Reshaping a nanobody against a Geodermatophilus anti-anti-sigma factor

The target, an anti-anti-sigma factor from Geodermatophilus or possibly one domain of it: MTAHPEDVRPLPGSMTVRDEGDGPVLCLRGEVDTEVATRFKQRQGRTPLLVDAIDAAGVSFLSSTALSILARCVEAAFAVGRRPVLRASSPIVERMLQLSGLQDDFDRPPGTSGRSEPPN

The starting binder, a 118-residue nanobody: QVKLEESGGGLVQAGGSLRLSCAASGSISSIDDVGWFRQAPGKEREFVADIFLSDGATYYADSVKGRFTIYRDNYKNTVYLQMNSLKPEDTAVYYCNAHIISLAKSYWGQGTQVTVSS

A model of the two together, with the target as the first chain:
């Protein structure tokens, strides 16, 4: 088995955009470090990146590069009168959003919100 | 309260080089990253390159990778875009963009024209 110290690897991080029929969803998983976010940005050619939702439930680390991409998603949505939906999150993502001042810039579905929202 | 001033655009023949400058003033200590975007007539503004000021990490659009280099000076308030091996399809107005994560906000310069002739 791969129990050697040099064989123990962190879960690979990923940052991708998926088209789910309703619109693009930005999906983050695992250790979204500078290299992962950099590769995503190099693949993403157009700006602004307008997404309907962000899914970050499986994130264990979030680099400042990844935070910048999330902030640009907020900026792009605001420019068209929308707020991106943080469809799923993790404790580290919520902490990083809070520390960066972005926590309140996302809509959250009922029952998954880190904050209470009034009913429609 | 970030003001950006671009310079260094002009007319150059294909295969030539230009260096664009973006000087920032105002509340510049809050800037997280500075980048370049470009817009050709009738097209959407597109990403060219970006640099993070905290660690110097750089990013390039695939169309410019290997030809363009983004970097900052020793005084840390000017960002450059060295453009080598220029092609006619690089013709555009180039805009500097400074981004502040906590505000989810970008600041833009007024742009500098780059024209690459055959």
């Amino acid at each position: 088995m791969t129990a050697h110290p040099e064989d123990v690897r962190p879960l690979p991080g990923s940052m991708t955009v998926r088209d789910e029929g309703d619109g693009p969803v930005l999906c983050l998983r695992g250790e979204v470090d500078t290299e992962v976010a950099t590769r995503f940005k190099q693949r993403q050619g157009r700006t602004p990146l307008l997404v309907d939702a962000i899914d970050a439930a499986g994130v264990s680390f979030l680099s400042s590069t990844a935070l910048s991409i999330l902030a640009r998603c907020v900026e792009a949505a605001f420019a068209v009168g929308r707020r991106p939906v943080l469809r799923a999150s993790s404790p580290i993502v919520e902490r990083m959003l809070q520390l960066s001042g972005l926590q309140d810039d996302f809509d959250r579905p009922p029952g998954t919100s880190g904050r209470s929202e009034p009913p429609n | 309260q970030v003001k950006l001033e671009e310079s260094g655009g002009g007319l150059v023949q294909a295969g030539g080089s230009l260096r664009l400058s973006c000087a920032a003033s105002g509340s510049i200590s809050s800037i997280d990253d500075v980048g370049w975007f470009r817009q050709a007539p009738g097209k959407e503004r597109e990403f060219v390159a970006d640099i993070f000021l905290s660690d110097g990490a750089t990013y390039y659009a695939d169309s410019v990778k290997g030809r363009f280099t983004i970097y900052r000076d020793n005084y840390k308030n000017t960002v450059y875009l060295q453009m080598n091996s220029l092609k006619p399809e690089d013709t555009a107005v180039y805009y500097c963009n400074a981004h502040i994560i906590s505000l989810a906000k970008s600041y833009w310069g007024q742009g500098t024209q780059v024209t690459v002739s055959s």

The site is mostly helical. The binder's CDR3 lies along the target helix carrying L67, S68, A71, R72, V74 and E75, and CDR1 reaches the same helix through D33. CDR2 meets target S64 and T65, along with T38 and K41 on another helix. Numbering runs sequentially along each chain and follows no antibody scheme.

Every structure and outcome here is computed, and none has been checked by experiment. Each round mutates the reference, meaning the best design so far, and is compared with it.

Round 1. Problem: Binder H99 hydrogen-bonds to target S68 and rests against S68, A71 and R72, while I101 sits against target L67, S68, A71 and L102. What does H99→R/I101→R do? Solution: It is predicted to be very harmful, leaving no reliable placement on the target. Plausibly one arginine is repelled by target R72 and the other suits the largely nonpolar patch poorly. The starting design remains the reference.

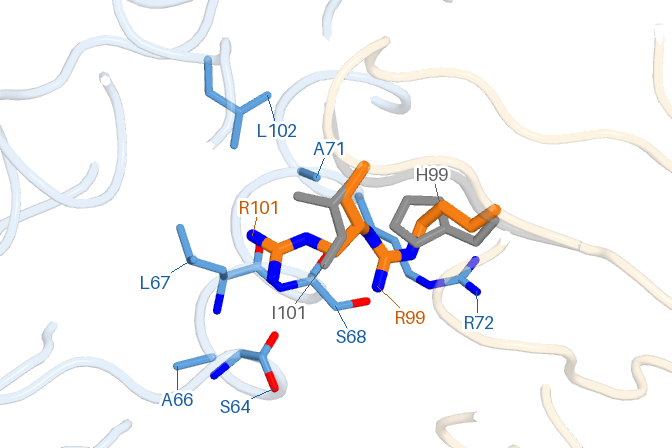
H99→R/I101→R laid onto the earlier pose near target L67, S68, A71, R72 and L102, with old side chains gray, new ones orange and target residues blue. The close-ups each come from a single predicted structure, whose polar contacts are dashed; the text follows the consensus of the predictions, so the two can differ.

Round 2. Problem: Binder F52 lies against target S64, T65 and S68, and S106 hydrogen-bonds to target E75 through backbone and side chain. How does F52→L/S106→R fare? Solution: The variant is a far poorer predicted binder, with an uncertain position, and is dropped. Arginine might pair with a glutamate, but it may be too long to replace serine's close hydrogen bonding. The smaller residue at 52 could also contribute.

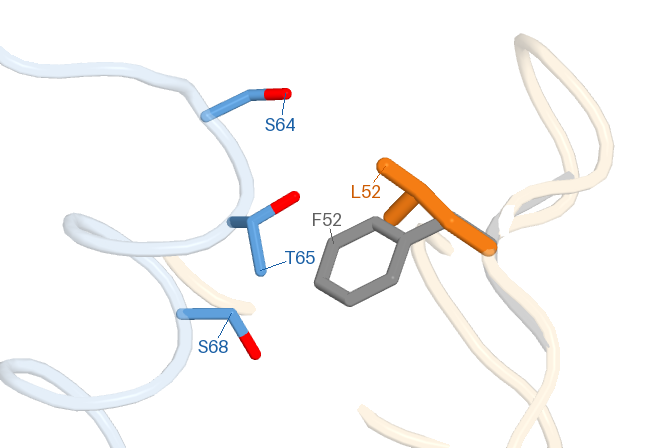
F52→L overlaid on the earlier pose beside target S64, T65 and S68.

Round 3. Problem: Binder S29 in CDR1 has no lasting contact with the target, whereas H99 touches target S68, A71 and R72. What follows from S29→D/H99→F? Solution: The modelled interaction gets stronger, and this becomes the reference. F99 gives up the hydrogen bond to S68 but stays against A71 and R72, and binder Y59 picks up target T34. A nonpolar ring may suit alanine and the arginine's hydrocarbon stem better. D29 makes no lasting contact either, though an indirect contribution cannot be excluded.

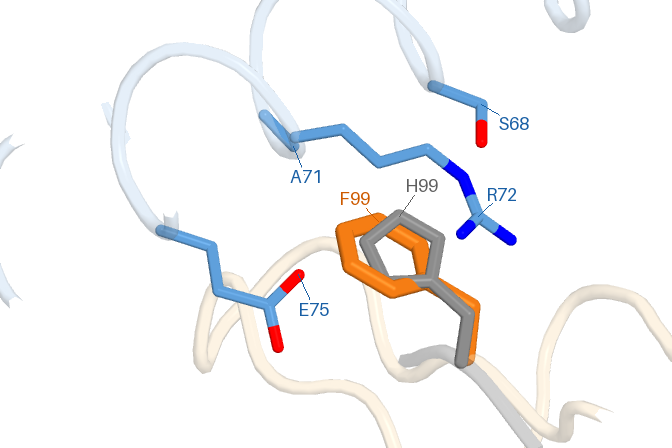
H99→F with target S68, A71, R72 and E75.

Round 4. Problem: Binder F52 now rests on target S64 and T65, and S102 only grazes target S100, G101 and L102. Does F52→Y/S102→K change anything? Solution: The pair is predicted to be harmless but no improvement, so the reference stays. Y52 just brushes S64, and K102 remains peripheral. Binder F37 gains target T47 and F99 gains target E75, while Y59 loses T34. These shifts may roughly cancel.

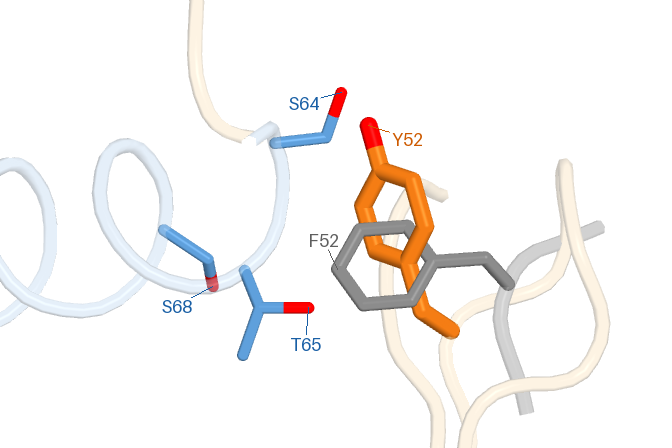
F52→Y with target S64, T65 and S68.

Round 5. Problem: Binder A104 nestles against target V74 and E75, and S106 hydrogen-bonds to E75. What is the effect of A104→S/S106→D? Solution: It is predicted to impair binding severely, and no dependable complex emerges. Aspartate would put a negative charge beside E75, while serine would bring a polar group against valine. Either could be responsible, and neither is kept.

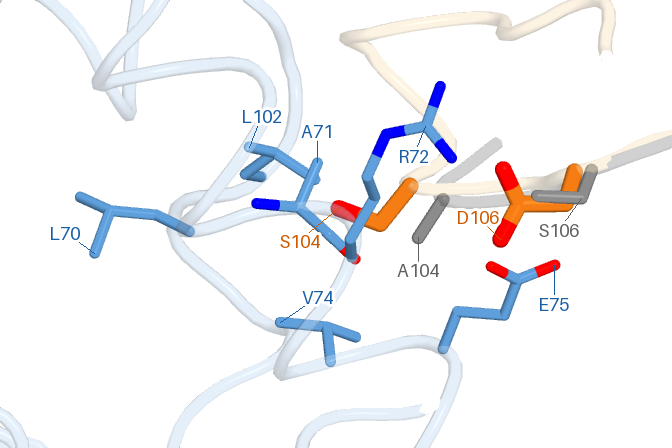
A104→S/S106→D superimposed on the earlier pose near target A71, V74 and E75.

Round 6. Problem: Binder N97 in CDR3 hydrogen-bonds to target R72. What happens with N97→L alone? Solution: The variant is expected to be a much weaker binder and is set aside. L97 hardly reaches R72. Leucine is close to asparagine in size but has no oxygen to accept a hydrogen bond, which suggests that this polar contact matters a great deal.

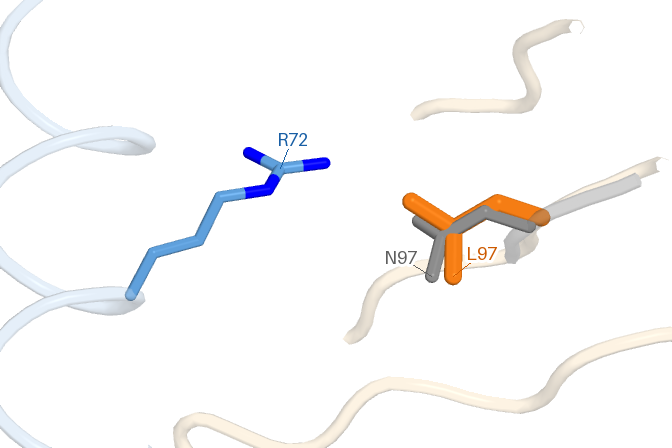
N97→L beside target R72.

Round 7. Problem: Binder D50 in CDR2 forms a salt bridge with target K41. How does D50→Y compare? Solution: The modelled interaction gets weaker, and aspartate stays. Y50 leans against K41, and binder F37 gains contact with target T47. The added packing apparently fails to repay the lost charge pair.

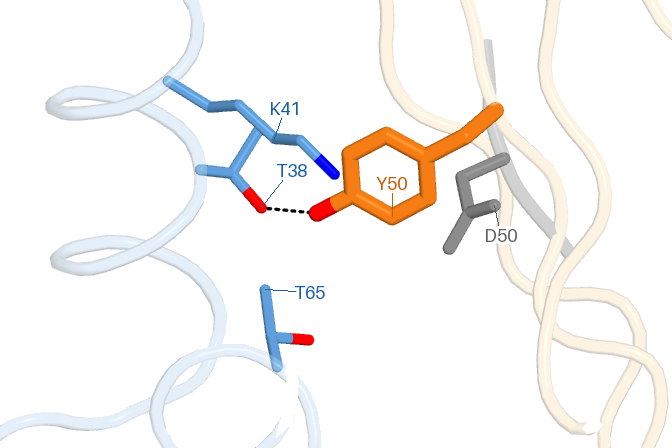
D50→Y with target T38, K41 and T65.

Round 8. Problem: Binder F99 covers target A71 and R72, and K105 only skims target E75. Where does F99→K/K105→H lead? Solution: It gives a far poorer predicted binder that cannot be placed with confidence, so the reference holds. As in round 1, a positive side chain at 99 would sit near target R72. Losing the lysine near E75 may also cost some attraction.

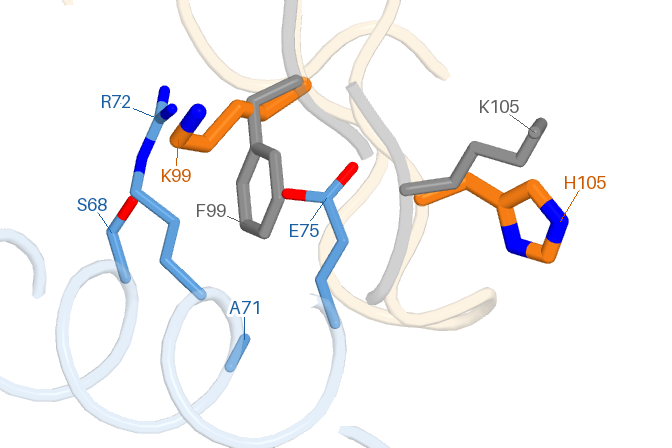
F99→K/K105→H set onto the earlier pose near target S68, A71, R72 and E75.

Round 9. Problem: Binder F99 lies on target A71 and R72, and I101 fits against target L67, S68, A71 and L102. What comes of F99→W/I101→L? Solution: The pair is predicted to be very harmful and is discarded, with the binding geometry left unresolved. Both residues stay hydrophobic, so shape is the likelier problem. Tryptophan is bulkier than phenylalanine, and leucine branches at a different carbon from isoleucine.

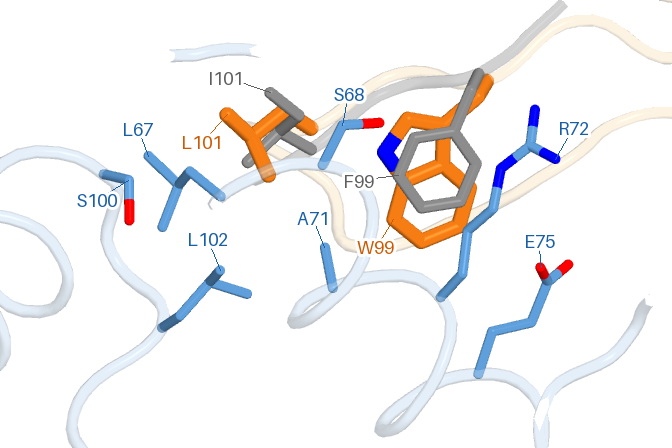
F99→W/I101→L with target L67, S68, A71, R72 and L102.

Round 10. Problem: Binder D33 hydrogen-bonds to target S68 and forms a salt bridge with R72, while Y59 touches target T34. How does D33→Y/Y59→P turn out? Solution: The modelled interaction gets far weaker, with no trustworthy arrangement of the two chains. Tyrosine removes the charge facing R72, and proline may distort the backbone of CDR2. Neither mutation is carried forward.

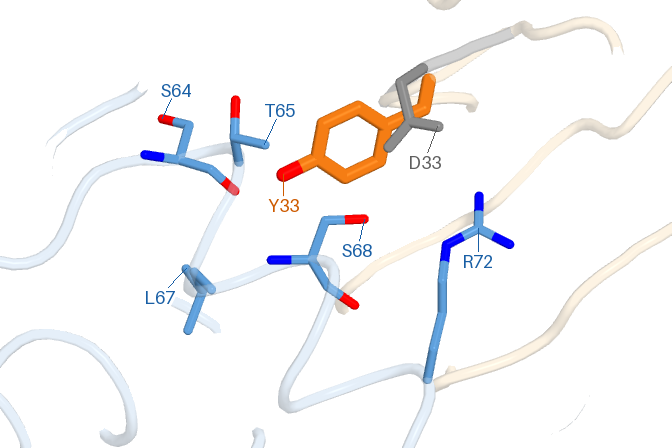
D33→Y laid onto the earlier pose near target S64, T65, S68 and R72.

Round 11. Problem: Binder D33 bonds to target S68 and R72, and asparagine has nearly its shape without its charge. What does D33→N do by itself? Solution: It is predicted to impair binding, so D33 is retained. N33 makes only glancing contact with S68 and R72. With size almost unchanged, the negative charge is probably what secures this position.

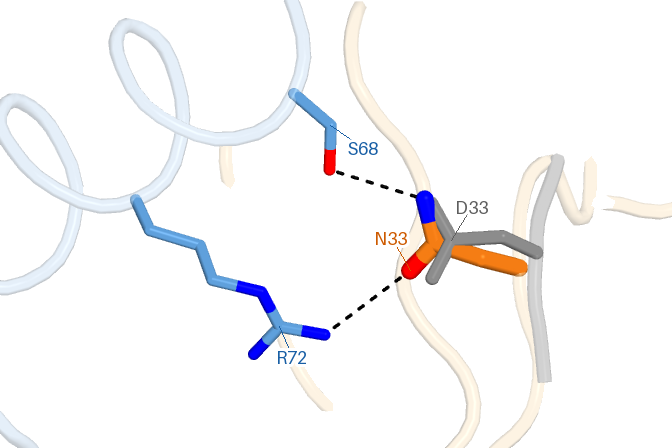
D33→N beside target S68 and R72.

Round 12. Problem: Binder Y59 rests on target T34, and S106 hydrogen-bonds to target E75. What is the result of Y59→L/S106→I? Solution: The variant is expected to be a far weaker binder, its docking is uncertain, and the reference is unchanged. Isoleucine has no hydroxyl to offer E75. Rounds 2 and 5 also replaced S106 and went the same way, which points toward that serine, although another mutation accompanied it each time.

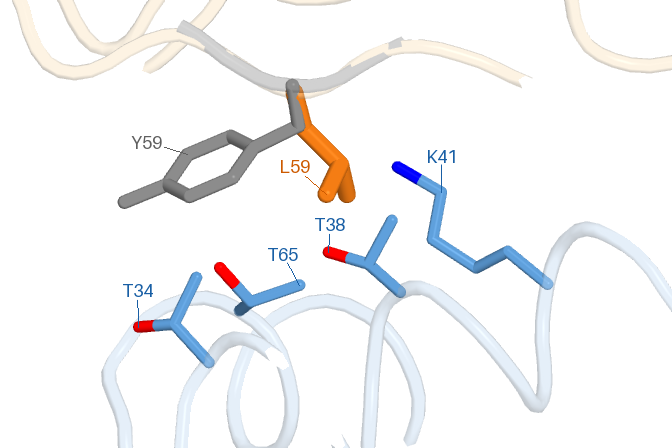
Y59→L overlaid on the earlier pose near target T34, T38, K41 and T65.

Round 13. Problem: Binder D33 pairs with target R72 and bonds to S68, while D50 pairs with target K41. What about D33→N/D50→S? Solution: This is predicted to be very harmful, yields no credible complex, and is rejected. The drop is larger than with D33→N alone, so D50→S appears to add damage of its own. Neither side chain can now form its salt bridge.

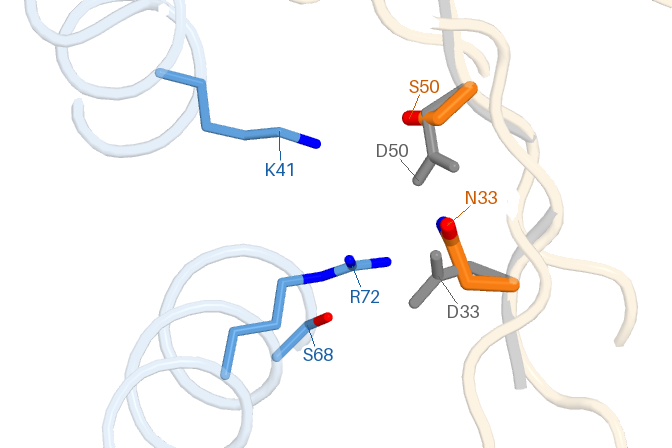
D33→N/D50→S superimposed on the earlier pose with target K41, S68 and R72.

Round 14. Problem: Binder F52 sits on target S64 and T65, and L103 in CDR3 makes no persistent target contact. How does F52→M/L103→K fare? Solution: It is a better predicted binder and becomes the reference. M52 keeps S64 and T65, and K103 stays off the interface. Binder F99 gains target E75, while binder F47 loses target K41 and Y59 loses T34. Flexible methionine may fit these small residues more easily, but the contacts do not clearly explain the gain or say which mutation supplies it.

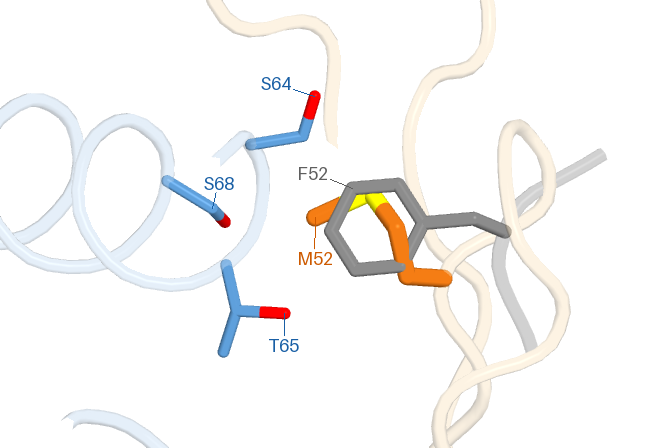
F52→M with target S64, T65 and S68.

Round 15. Problem: Binder M52 contacts target S64 and T65, and A57 lightly touches target T34. What does M52→Y/A57→S bring? Solution: The modelled interaction gets weaker, so the reference stands. Y52 lies against S68 instead of S64 and T65, S57 still only grazes T34, and binder A104 gains target A71. As in round 4, tyrosine makes little contact with S64 and T65, which may be the cost here, though A57→S could share it.

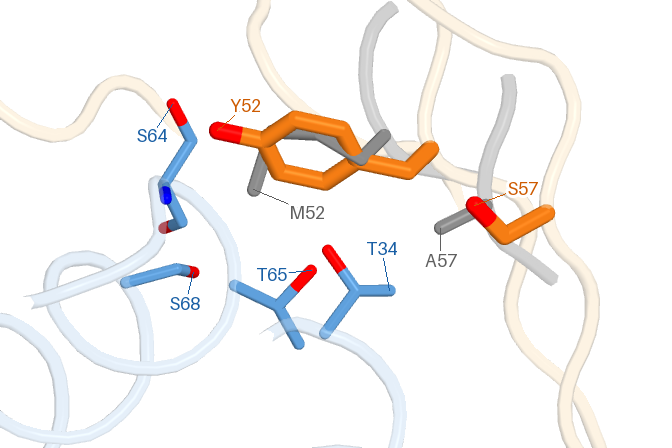
M52→Y/A57→S with target T34, S64, T65 and S68.

Round 16. Problem: Binder F99 now spans target A71, R72 and E75, and K105 brushes E75. What happens with F99→Y/K105→I? Solution: The pair is predicted to impair binding greatly and is dropped, as the nanobody finds no convincing position. There may be no room for tyrosine's hydroxyl. However, this round and round 8 both remove K105, so that lysine may matter more than its faint contact suggests.

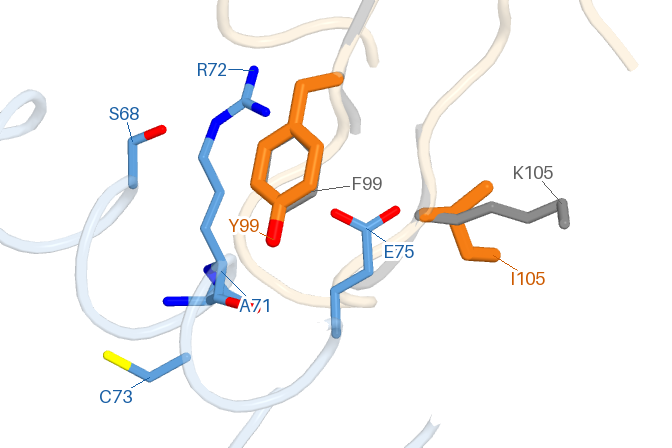
F99→Y/K105→I set onto the earlier pose near target A71, R72 and E75.

Round 17. Problem: In the current reference, binder Y59 lies against target T38, K41 and Q42 and hydrogen-bonds to the backbone of K41 and Q42. Binder S102 skims target S100, G101 and L102. How does Y59→L/S102→D compare? Solution: It is expected to be a weaker binder and is not kept. L59 still touches K41 and Q42 but loses T38 and the hydrogen bonds, while D102 stays at the margin. The missing hydroxyl is a plausible cause, although the new charge at 102 may contribute.

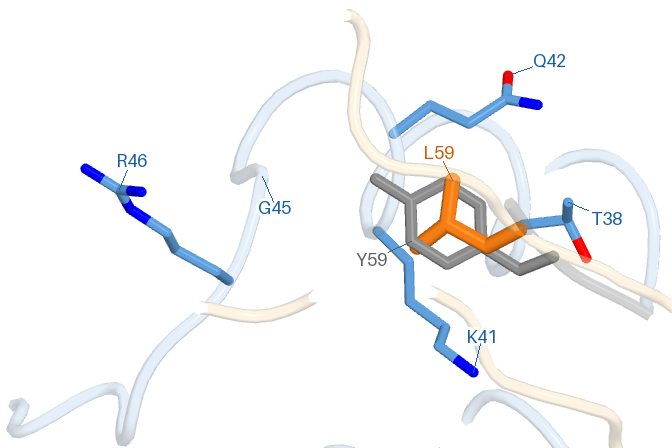
Y59→L with target T38, K41, Q42, G45 and R46.

Round 18. Problem: Binder Y59 touches target T38, K41 and Q42, bonding to the backbone of the latter two. What does Y59→S do alone? Solution: It is predicted to improve binding and becomes the reference. S59 hydrogen-bonds to T38 and rests against K41, and the backbone of binder F47 gains a hydrogen bond to the backbone of target G45. Unlike leucine or proline, serine keeps a hydroxyl, and its small size may let the framework settle closer.

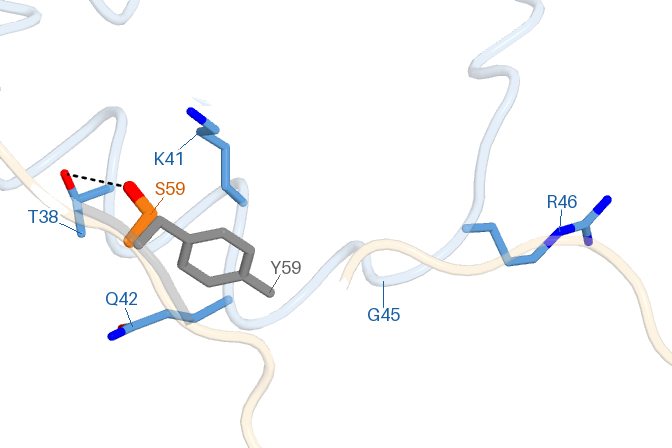
Y59→S with target T38, K41, Q42, G45 and R46.

The best design overall carries S29→D/F52→M/Y59→S/H99→F/L103→K and is a far better predicted binder than the start, with a confidently modelled interface.

Its sequence: QVKLEESGGGLVQAGGSLRLSCAASGSIDSIDDVGWFRQAPGKEREFVADIMLSDGATSYADSVKGRFTIYRDNYKNTVYLQMNSLKPEDTAVYYCNAFIISKAKSYWGQGTQVTVSS

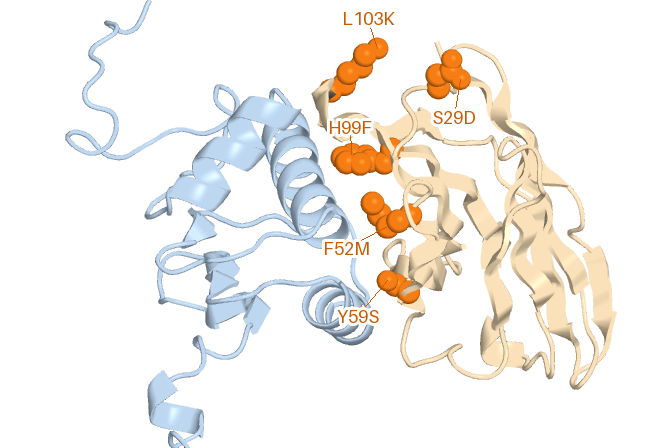
The whole final complex, with the target pale blue, the binder pale orange and the side chains that differ from the start as orange spheres.

The predictions favor a binder that meets this target's positive residues with specific polar partners. Binder D33 and N97 engage target R72, and D50 pairs with target K41. Single mutations at each are predicted to weaken binding, so the models favor keeping both acids and the hydrogen-bond acceptor. Position 59 does best as a small hydroxyl-bearing residue facing target T38. The framework adds contacts too, with binder E44 pairing with target R46, F37 against target T47, F47 at target K41 and G45, and D62 against target Q42.

Along the helix that CDR3 covers, the favored pattern is closely fitted nonpolar side chains: F99 over target A71, R72 and E75, I101 against target L67 and L102, and A104 against target V74. Binder S106 supplies hydrogen bonds to E75, and M52 in CDR2 covers target S64, T65 and S68. This evidence comes from paired mutations and is less certain for any one position. With that caveat, the predictions argue against positive charges at 99 or 101, rings larger than phenylalanine at 99, and replacing K105 or S106.